# A nanobody against RNase P protein, swap by swap

The starting design is a 126-residue nanobody that lays its CDR3 loop along a strand of its target, the protein component of bacterial ribonuclease P. Every structure and binding outcome here comes from prediction, and none has been measured.

The target: MSLIDRIRDRDAFVRLRRDGLRVRSAPMWCSFVADSTIAPPQVAFAVSRALGNAVTRNRLRRRLRVILSNADVPNGLFLFGGRPPLGELTFVELEIRVAALLVAAQHARDQP

The starting nanobody: EVQLVESGGGVVQPGGSLRLSCAASGFTLSSYDMYWYRQAAGIERELIASIFSSGIIYYVDSVKGRFTISRDNSENTMYLQMNSLRAEDTGLYYCARAVPIGVSSRPFTDDDFYYWGQGTLVTVSS

Computed backbone of the complex, before any changes:
């Protein structure tokens, strides 16, 4: 089980927007800035009202945090988000998407 | 090559019914999450229904109880049965399939997430 932390700093969101590598695994996406000095990895969620009511959105955030806490998350900054119907996916379907995003982010980080 | 061809649109009176078809080629339809979107003039495409590869089905609230999504694996075709049609259902209807995993240095748009058909027009008017 890995530790993950929440993003605390507005400058982190600027870095994600400016420098972030974007990975998609429809209907989910992430933006990732690799940074070995940020340990544990810091994460945030872009969960808009289009994904559902407040109950659905809060459940989605909770499930994503559980999934990420059990995953091998590279050090740095992550913003995770998605499009409808992300809020309707099962826990297993979310796990598949998160795993794919993390593998692709690691591969993209490691390429020259 | 992934292709999606919608058909079955037309002009219908309020309360009427239409069945839309999405014929898929270049992939096995039941292996992918499939979607119906619609676009009224001057607004963004909106999701209306989906059928996941698992068989789980989702509808937005505005179409629940009126629309039914289904697929026929032998015909490699997805359907949308639309009953009790209303004026606000007028629009261009698209089927879509999720694209493979991808990486980009720029933010993704809706077009980056799905393969889209050309659309079929549904007009609900008196």

Numbering runs sequentially along each chain, without an antibody scheme. In CDR3, the binder's G102 and S104 pair backbone to backbone with target R24 and R22, while its F108 and F113 rest against that same stretch. In CDR2, binder F52 and Y58 meet the loop around target P85, and binder S54 hydrogen-bonds to target E93. Salt bridges join binder D33 to target R97 and binder D110 to target R83.

Each mutant is built on the running best, initially this design, and compared with it.

## CDR2 and the long CDR3 loop

Is the F52M mutant a poorer binder than the starting design? No, it is predicted to bind better, and it becomes the running best. The phenylalanine touches target P85, L89 and E93, whereas methionine settles against L89 alone. The shorter list of contacts doesn't explain the gain, though a flexible chain may fit here more easily than a rigid ring.

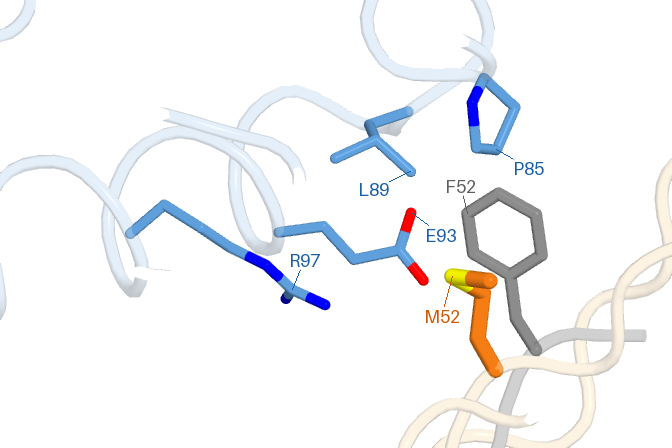
F52M, with the old side chain in gray, the new one in orange, and target P85, L89, E93 and R97 in blue. The close-ups each come from a single predicted structure, whose polar contacts are dashed; the discussion ignores those that don't recur across predictions.

Is there any binding penalty from S105M with F113W? None: the prediction is a bonus, and both swaps carry forward. M105 keeps the backbone hydrogen bond to target R22 and adds contact with target L21. W113 retains the old ring's partners and also reaches target P27 and M28, while binder V99 gains a backbone bond to target R24. Extra nonpolar contact plausibly helps, but neither swap can claim the credit alone.

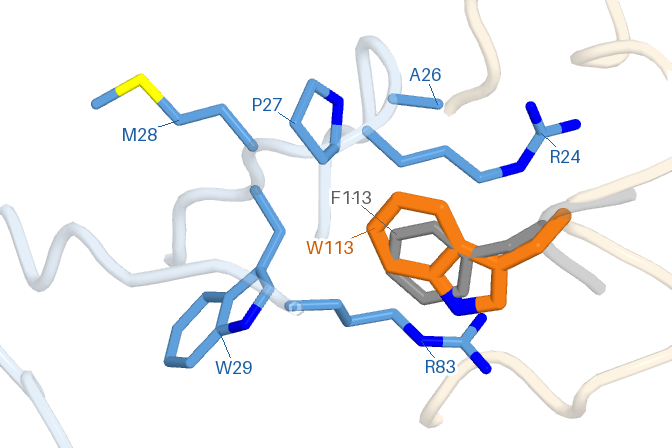
F113W among target R24, A26, P27, M28, W29 and R83.

Could F108Y boost binding? No, it is expected to reduce binding sharply. The ring still lies across target R22, V23 and R24, and its new hydroxyl bonds to the R22 backbone, but binder V99 loses its bond to target R24. Accommodating the hydroxyl may shift the rest of CDR3.

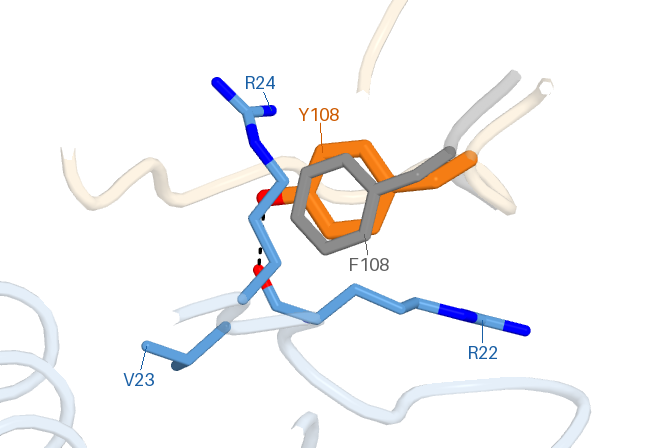
F108Y beside target R22, V23 and R24.

What do Y58L and D112Y together do to affinity? They greatly reduce it in the model. In the running best, Y58 hydrogen-bonds to the backbone of target E88 and L89. Leucine cannot make those bonds and also loses touch with L89. Y112 keeps its backbone bond to target R24 and leans on that residue, while binder V99's bond to it disappears. Either swap could be responsible.

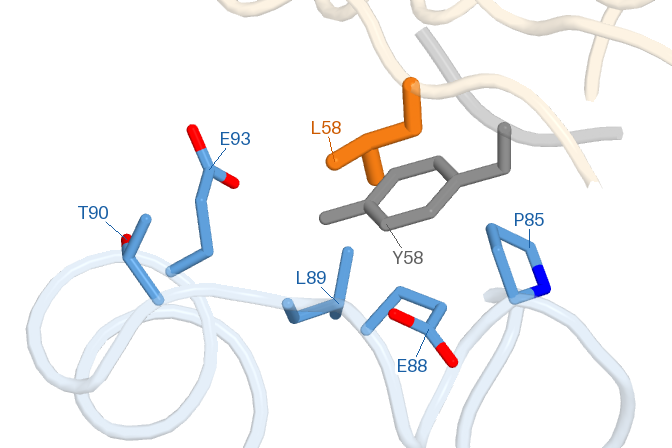
Y58L near target P85, E88, L89, T90 and E93.

How does the F108E mutant compare with the running best? Its predicted affinity falls far short. Glutamate forms a salt bridge with target R24 but gives up the ring's contact across target R22 to R24. Arginines offer flat surfaces and hydrocarbon stems as well as charge, and covering those seems to matter more here.

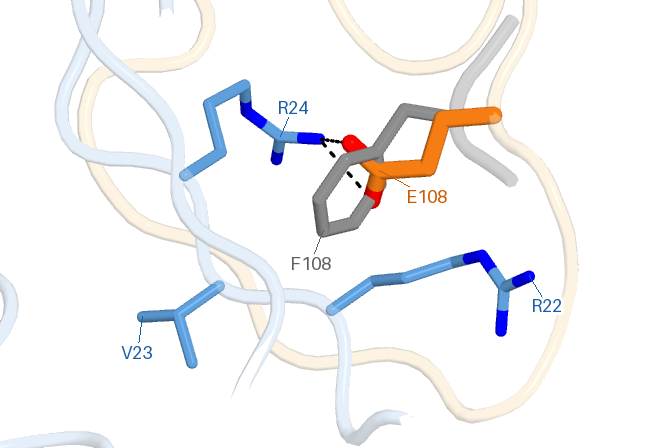
F108E beside target R22, V23 and R24.

## Around the target's R83 and P85

Is the Y114K mutant a poorer binder than the running best? Yes, it is modelled as a much poorer one. This CDR3 tyrosine only grazes target A26 and R83, but lysine puts a positive charge near that arginine, so repulsion is a likely cause. Binder V99 also loses its bond to target R24.

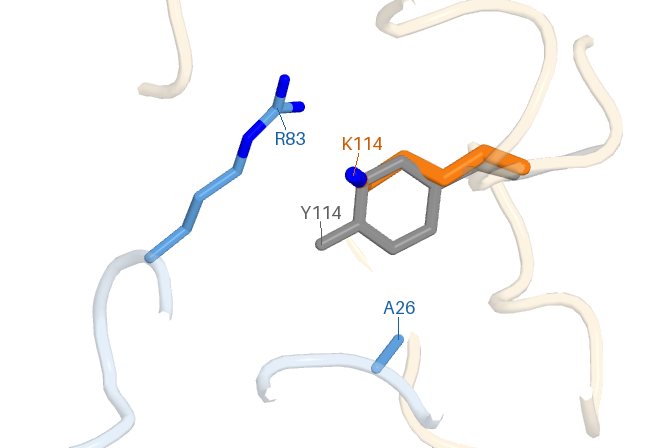
Y114K with target A26 and R83.

Does Y58K carry a binding penalty? Yes, a large one is predicted. Lysine still touches target E88 and bonds to its backbone, but lets go of target P85 and L89. Binder Y35 picks up contact with P85, apparently without making up for the broad ring that covered this loop.

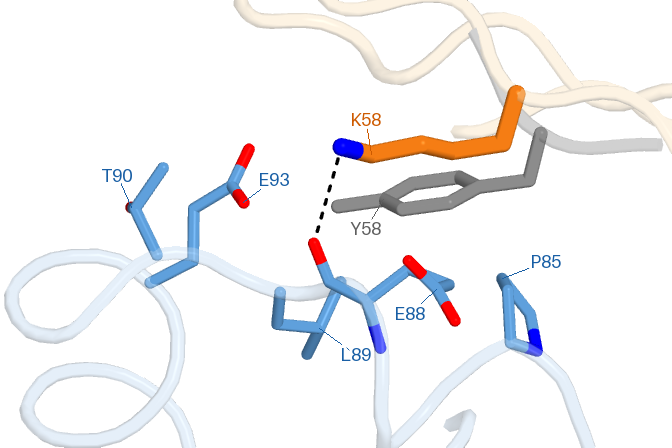
Y58K near target P85, E88, L89, T90 and E93.

Could Y35T, in CDR1, strengthen binding? No, computed binding weakens. The tyrosine just brushes target A26, P27 and P85, and threonine makes no lasting contact. Binder L47, in the framework, also loses target P84, which suggests that the large ring helps position its neighbours.

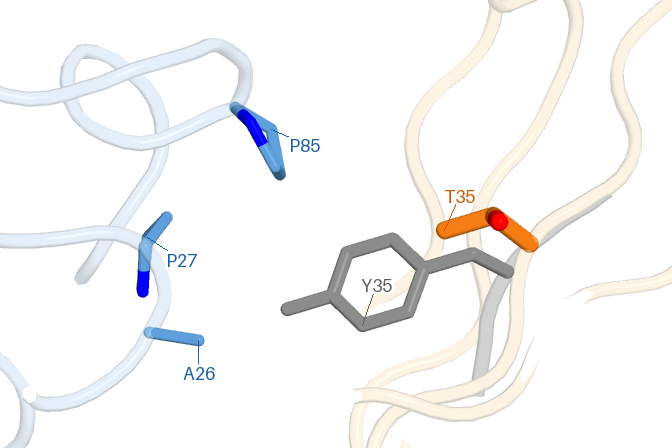
Y35T with target A26, P27 and P85.

## CDR3 along the target strand

What does pairing A98I with D112Y do to affinity? It lowers predicted affinity steeply. Beforehand, A98 sits at the fringe of target A26 and the D112 backbone bonds to target R24. The mutant cannot be placed reliably on the target, so there are no new contacts to interpret. Both mutants containing D112Y fare badly, but neither isolates it.

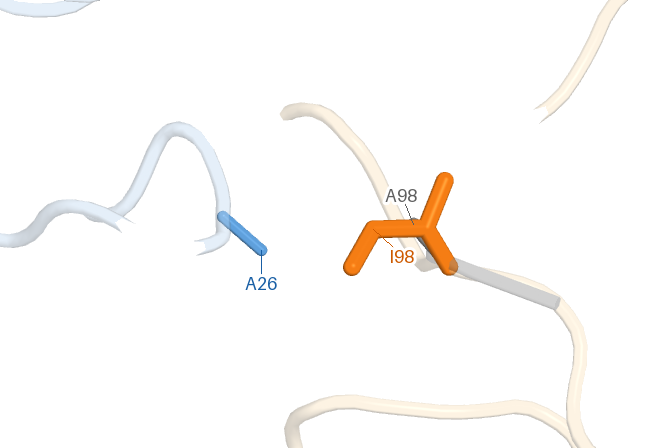
A98I next to target A26.

How does V99I measure up against the running best? It comes out ahead in predicted affinity and is carried forward. Like valine, isoleucine rests on target R24 and bonds to it through the backbone. The changes are next door: binder P100 trades its bond to target R24 for a backbone pairing with target A26, and binder I101 gains a backbone bond to R24. One added carbon seems to seat the loop better.

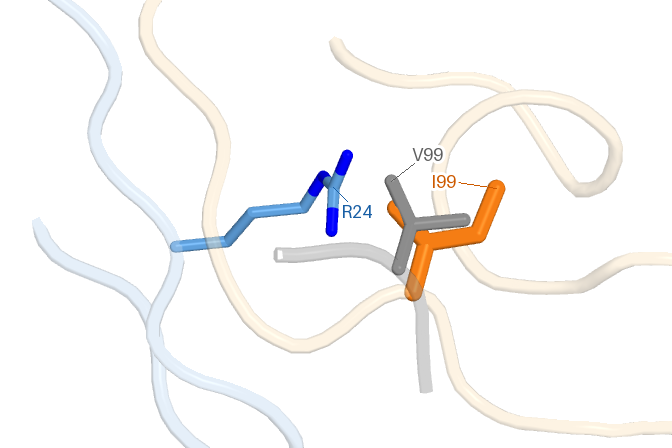
V99I next to target R24.

Is the P100A mutant a poorer binder? Yes, it is predicted to be poorer. The backbone pairing with target A26 gives way to the earlier bond to target R24, and binder I101 loses its own R24 bond while gaining contact with target V23. Proline's ring restricts the backbone and may hold the loop in the favored shape.

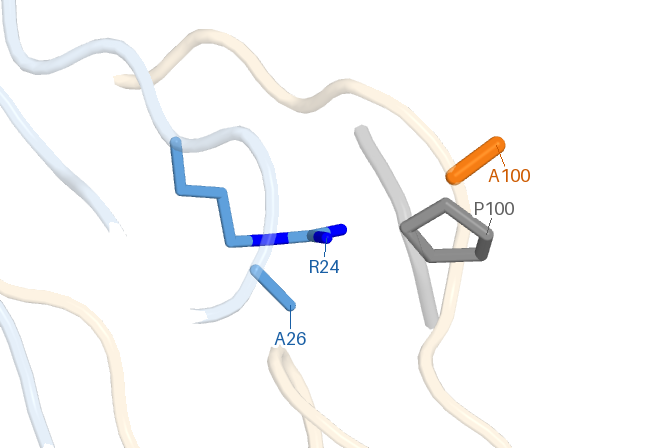
P100A with target R24 and A26.

Any penalty from G102L with M105R? Yes, a heavy one in computed binding. L102 keeps its backbone pairing with target R24, and R105 keeps its bond to target R22 but leaves target L21. Binder I99 also loses its hold on target R24, and binder P100 its bond to target A26. The loop may need glycine's freedom to bend, though the two swaps cannot be separated.

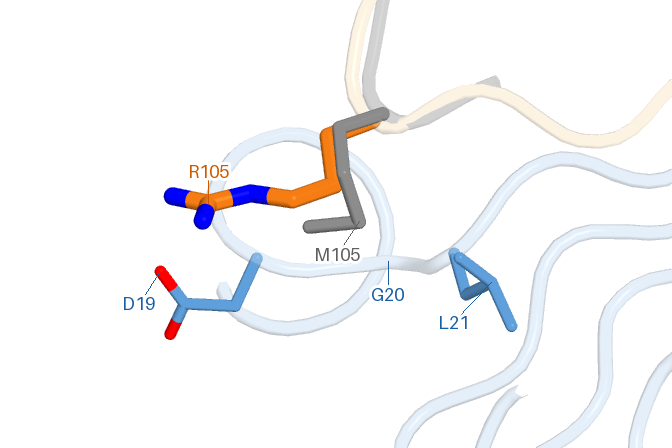
M105R near target D19, G20 and L21.

## Across the CDR2 and CDR3 patches

Could S54Y with S104M improve binding? No, a large drop is predicted. Tyrosine forfeits the serine's hydrogen bond to target E93 and finds no stable partner. M104 preserves the backbone pairing with target R22, but neighbouring M105 loses its bond to that residue, and binder M52 and Y58 shed some contact. Added bulk at either site could be the cause.

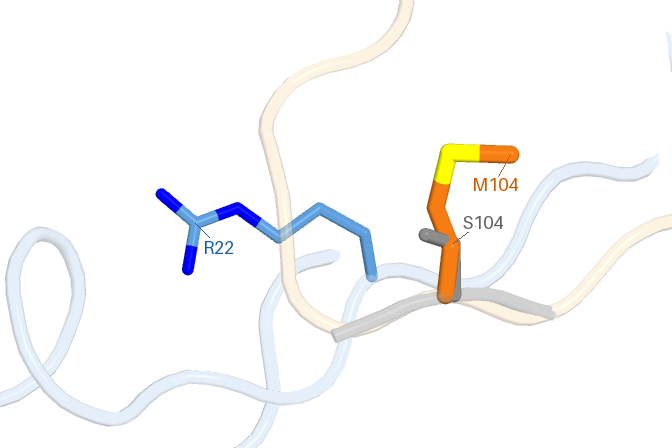
S104M next to target R22.

What happens to affinity with M52F and I99V? It falls a long way in the model. Both swaps restore starting residues. In the running best, M52 touches target P27, P85 and L89, and phenylalanine exchanges P27 for target E93. With valine back, the backbone bonds from binder positions 99 to 101 vanish. The result agrees with the separate gains from F52M and V99I.

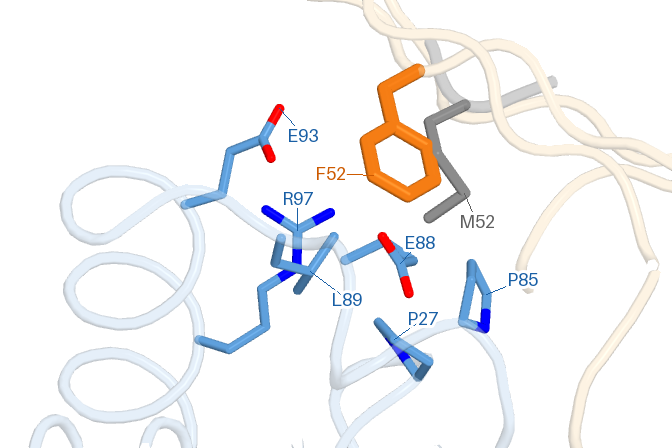
M52F among target P27, P85, E88, L89, E93 and R97.

How does G102Q with M105N compare with the running best? It trails far behind in predicted affinity. Q102 still pairs with target R24, but N105 only skims target G20, L21 and R22. Binder P100 and I101 lose their bonds to target A26 and R24. Replacing the glycine again coincides with a disturbed loop, although again a second swap clouds the cause.

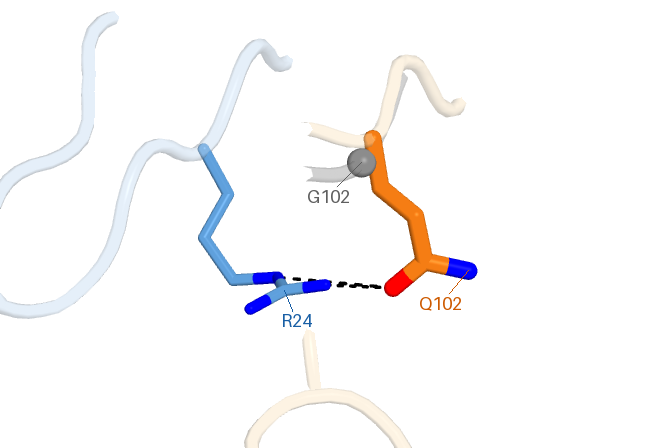
G102Q next to target R24.

Does F108L make a poorer binder? Yes, far poorer by prediction. Leucine keeps contact with target R22 but not V23 or R24, and binder M105 loses its bond to target R22. Being hydrophobic is apparently not enough here without phenylalanine's reach and flat face.

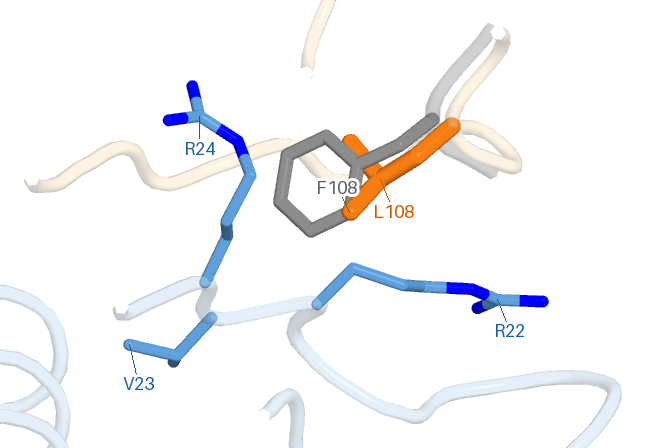
F108L beside target R22, V23 and R24.

Is there a binding cost to I56S? None is predicted, and no bonus either, so the running best keeps its isoleucine. That CDR2 residue hardly meets target E88, T90 and E93, whereas serine hydrogen-bonds to E93. Binder Y58 gains bonds to target E88 and E93, but binder M52 loses target P27, P85 and L89. The gains and losses may cancel.

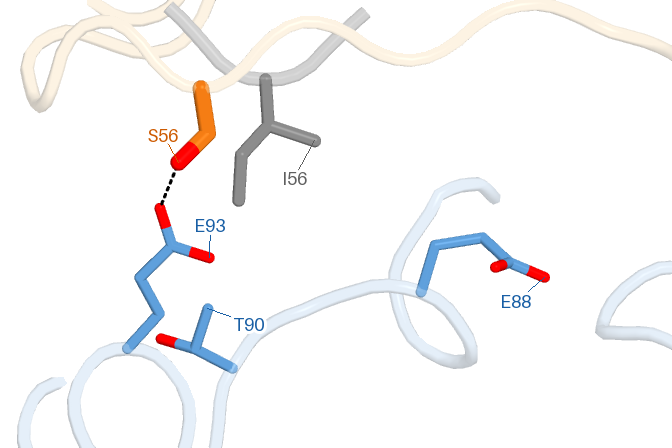
I56S with target E88, T90 and E93.

Could M105K boost binding? No, it is expected to stay about level, and methionine stays. Lysine gives up the close contact with target L21 and the backbone bond to target R22, remaining only loosely nearby. Those contacts therefore look dispensable, which hints that the partner swaps mattered more in the double mutants involving position 105.

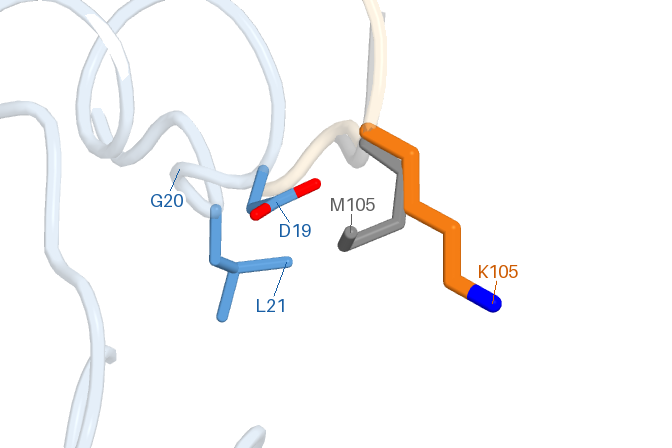
M105K near target D19, G20 and L21.

What does S104W do to affinity? It cuts predicted affinity severely. Tryptophan retains the backbone pairing with target R22 and adds contact with target R24, yet binder P100 and I101 lose their bonds to target A26 and R24. The bulky ring probably gains its contact by pushing the loop out of alignment.

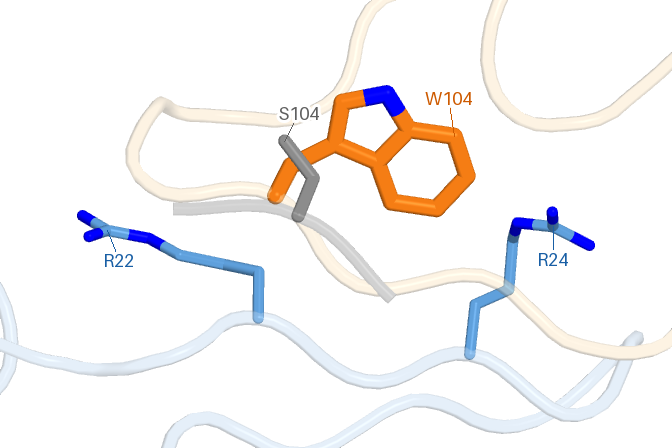
S104W with target R22 and R24.

## What this target wants

The overall best design carries F52M, V99I, S105M and F113W. It is predicted to bind far better than the start, and its interface is modelled with confidence.

Its sequence: EVQLVESGGGVVQPGGSLRLSCAASGFTLSSYDMYWYRQAAGIERELIASIMSSGIIYYVDSVKGRFTISRDNSENTMYLQMNSLRAEDTGLYYCARAIPIGVSMRPFTDDDWYYWGQGTLVTVSS

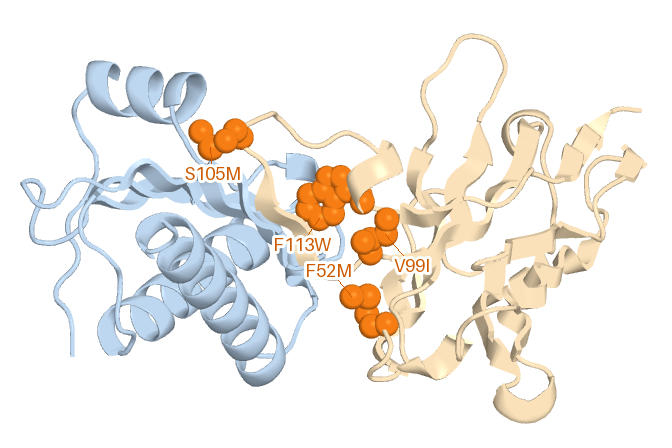
The whole final complex, with the target in pale blue, the binder in pale orange and the side chains that differ from the start as orange spheres.

The predictions favor a CDR3 whose backbone follows target R22 to A26 closely. That means isoleucine at binder position 99, proline at 100, a small serine at 104 and probably glycine at 102. Position 108 wants phenylalanine, with tyrosine, leucine and glutamate all far behind. Tryptophan at 113 covers a broad patch, though its benefit is seen only alongside S105M, and position 105 accepts lysine about as well as methionine.

Against the target's P85 loop, the models prefer a flexible methionine at binder position 52 and tyrosines at 58 and 35, while 56 takes either isoleucine or serine. The best design also retains S54's hydrogen bond and the salt bridges from binder D33 and D110, none of which is tested alone.

The predictions argue against positive charge near target R83, bulk at binder position 104, and trading the rings at 58 or 108 for charged side chains. Above all, they favor keeping CDR3's backbone bonds to target R24 and A26 over adding a side-chain contact that disturbs them.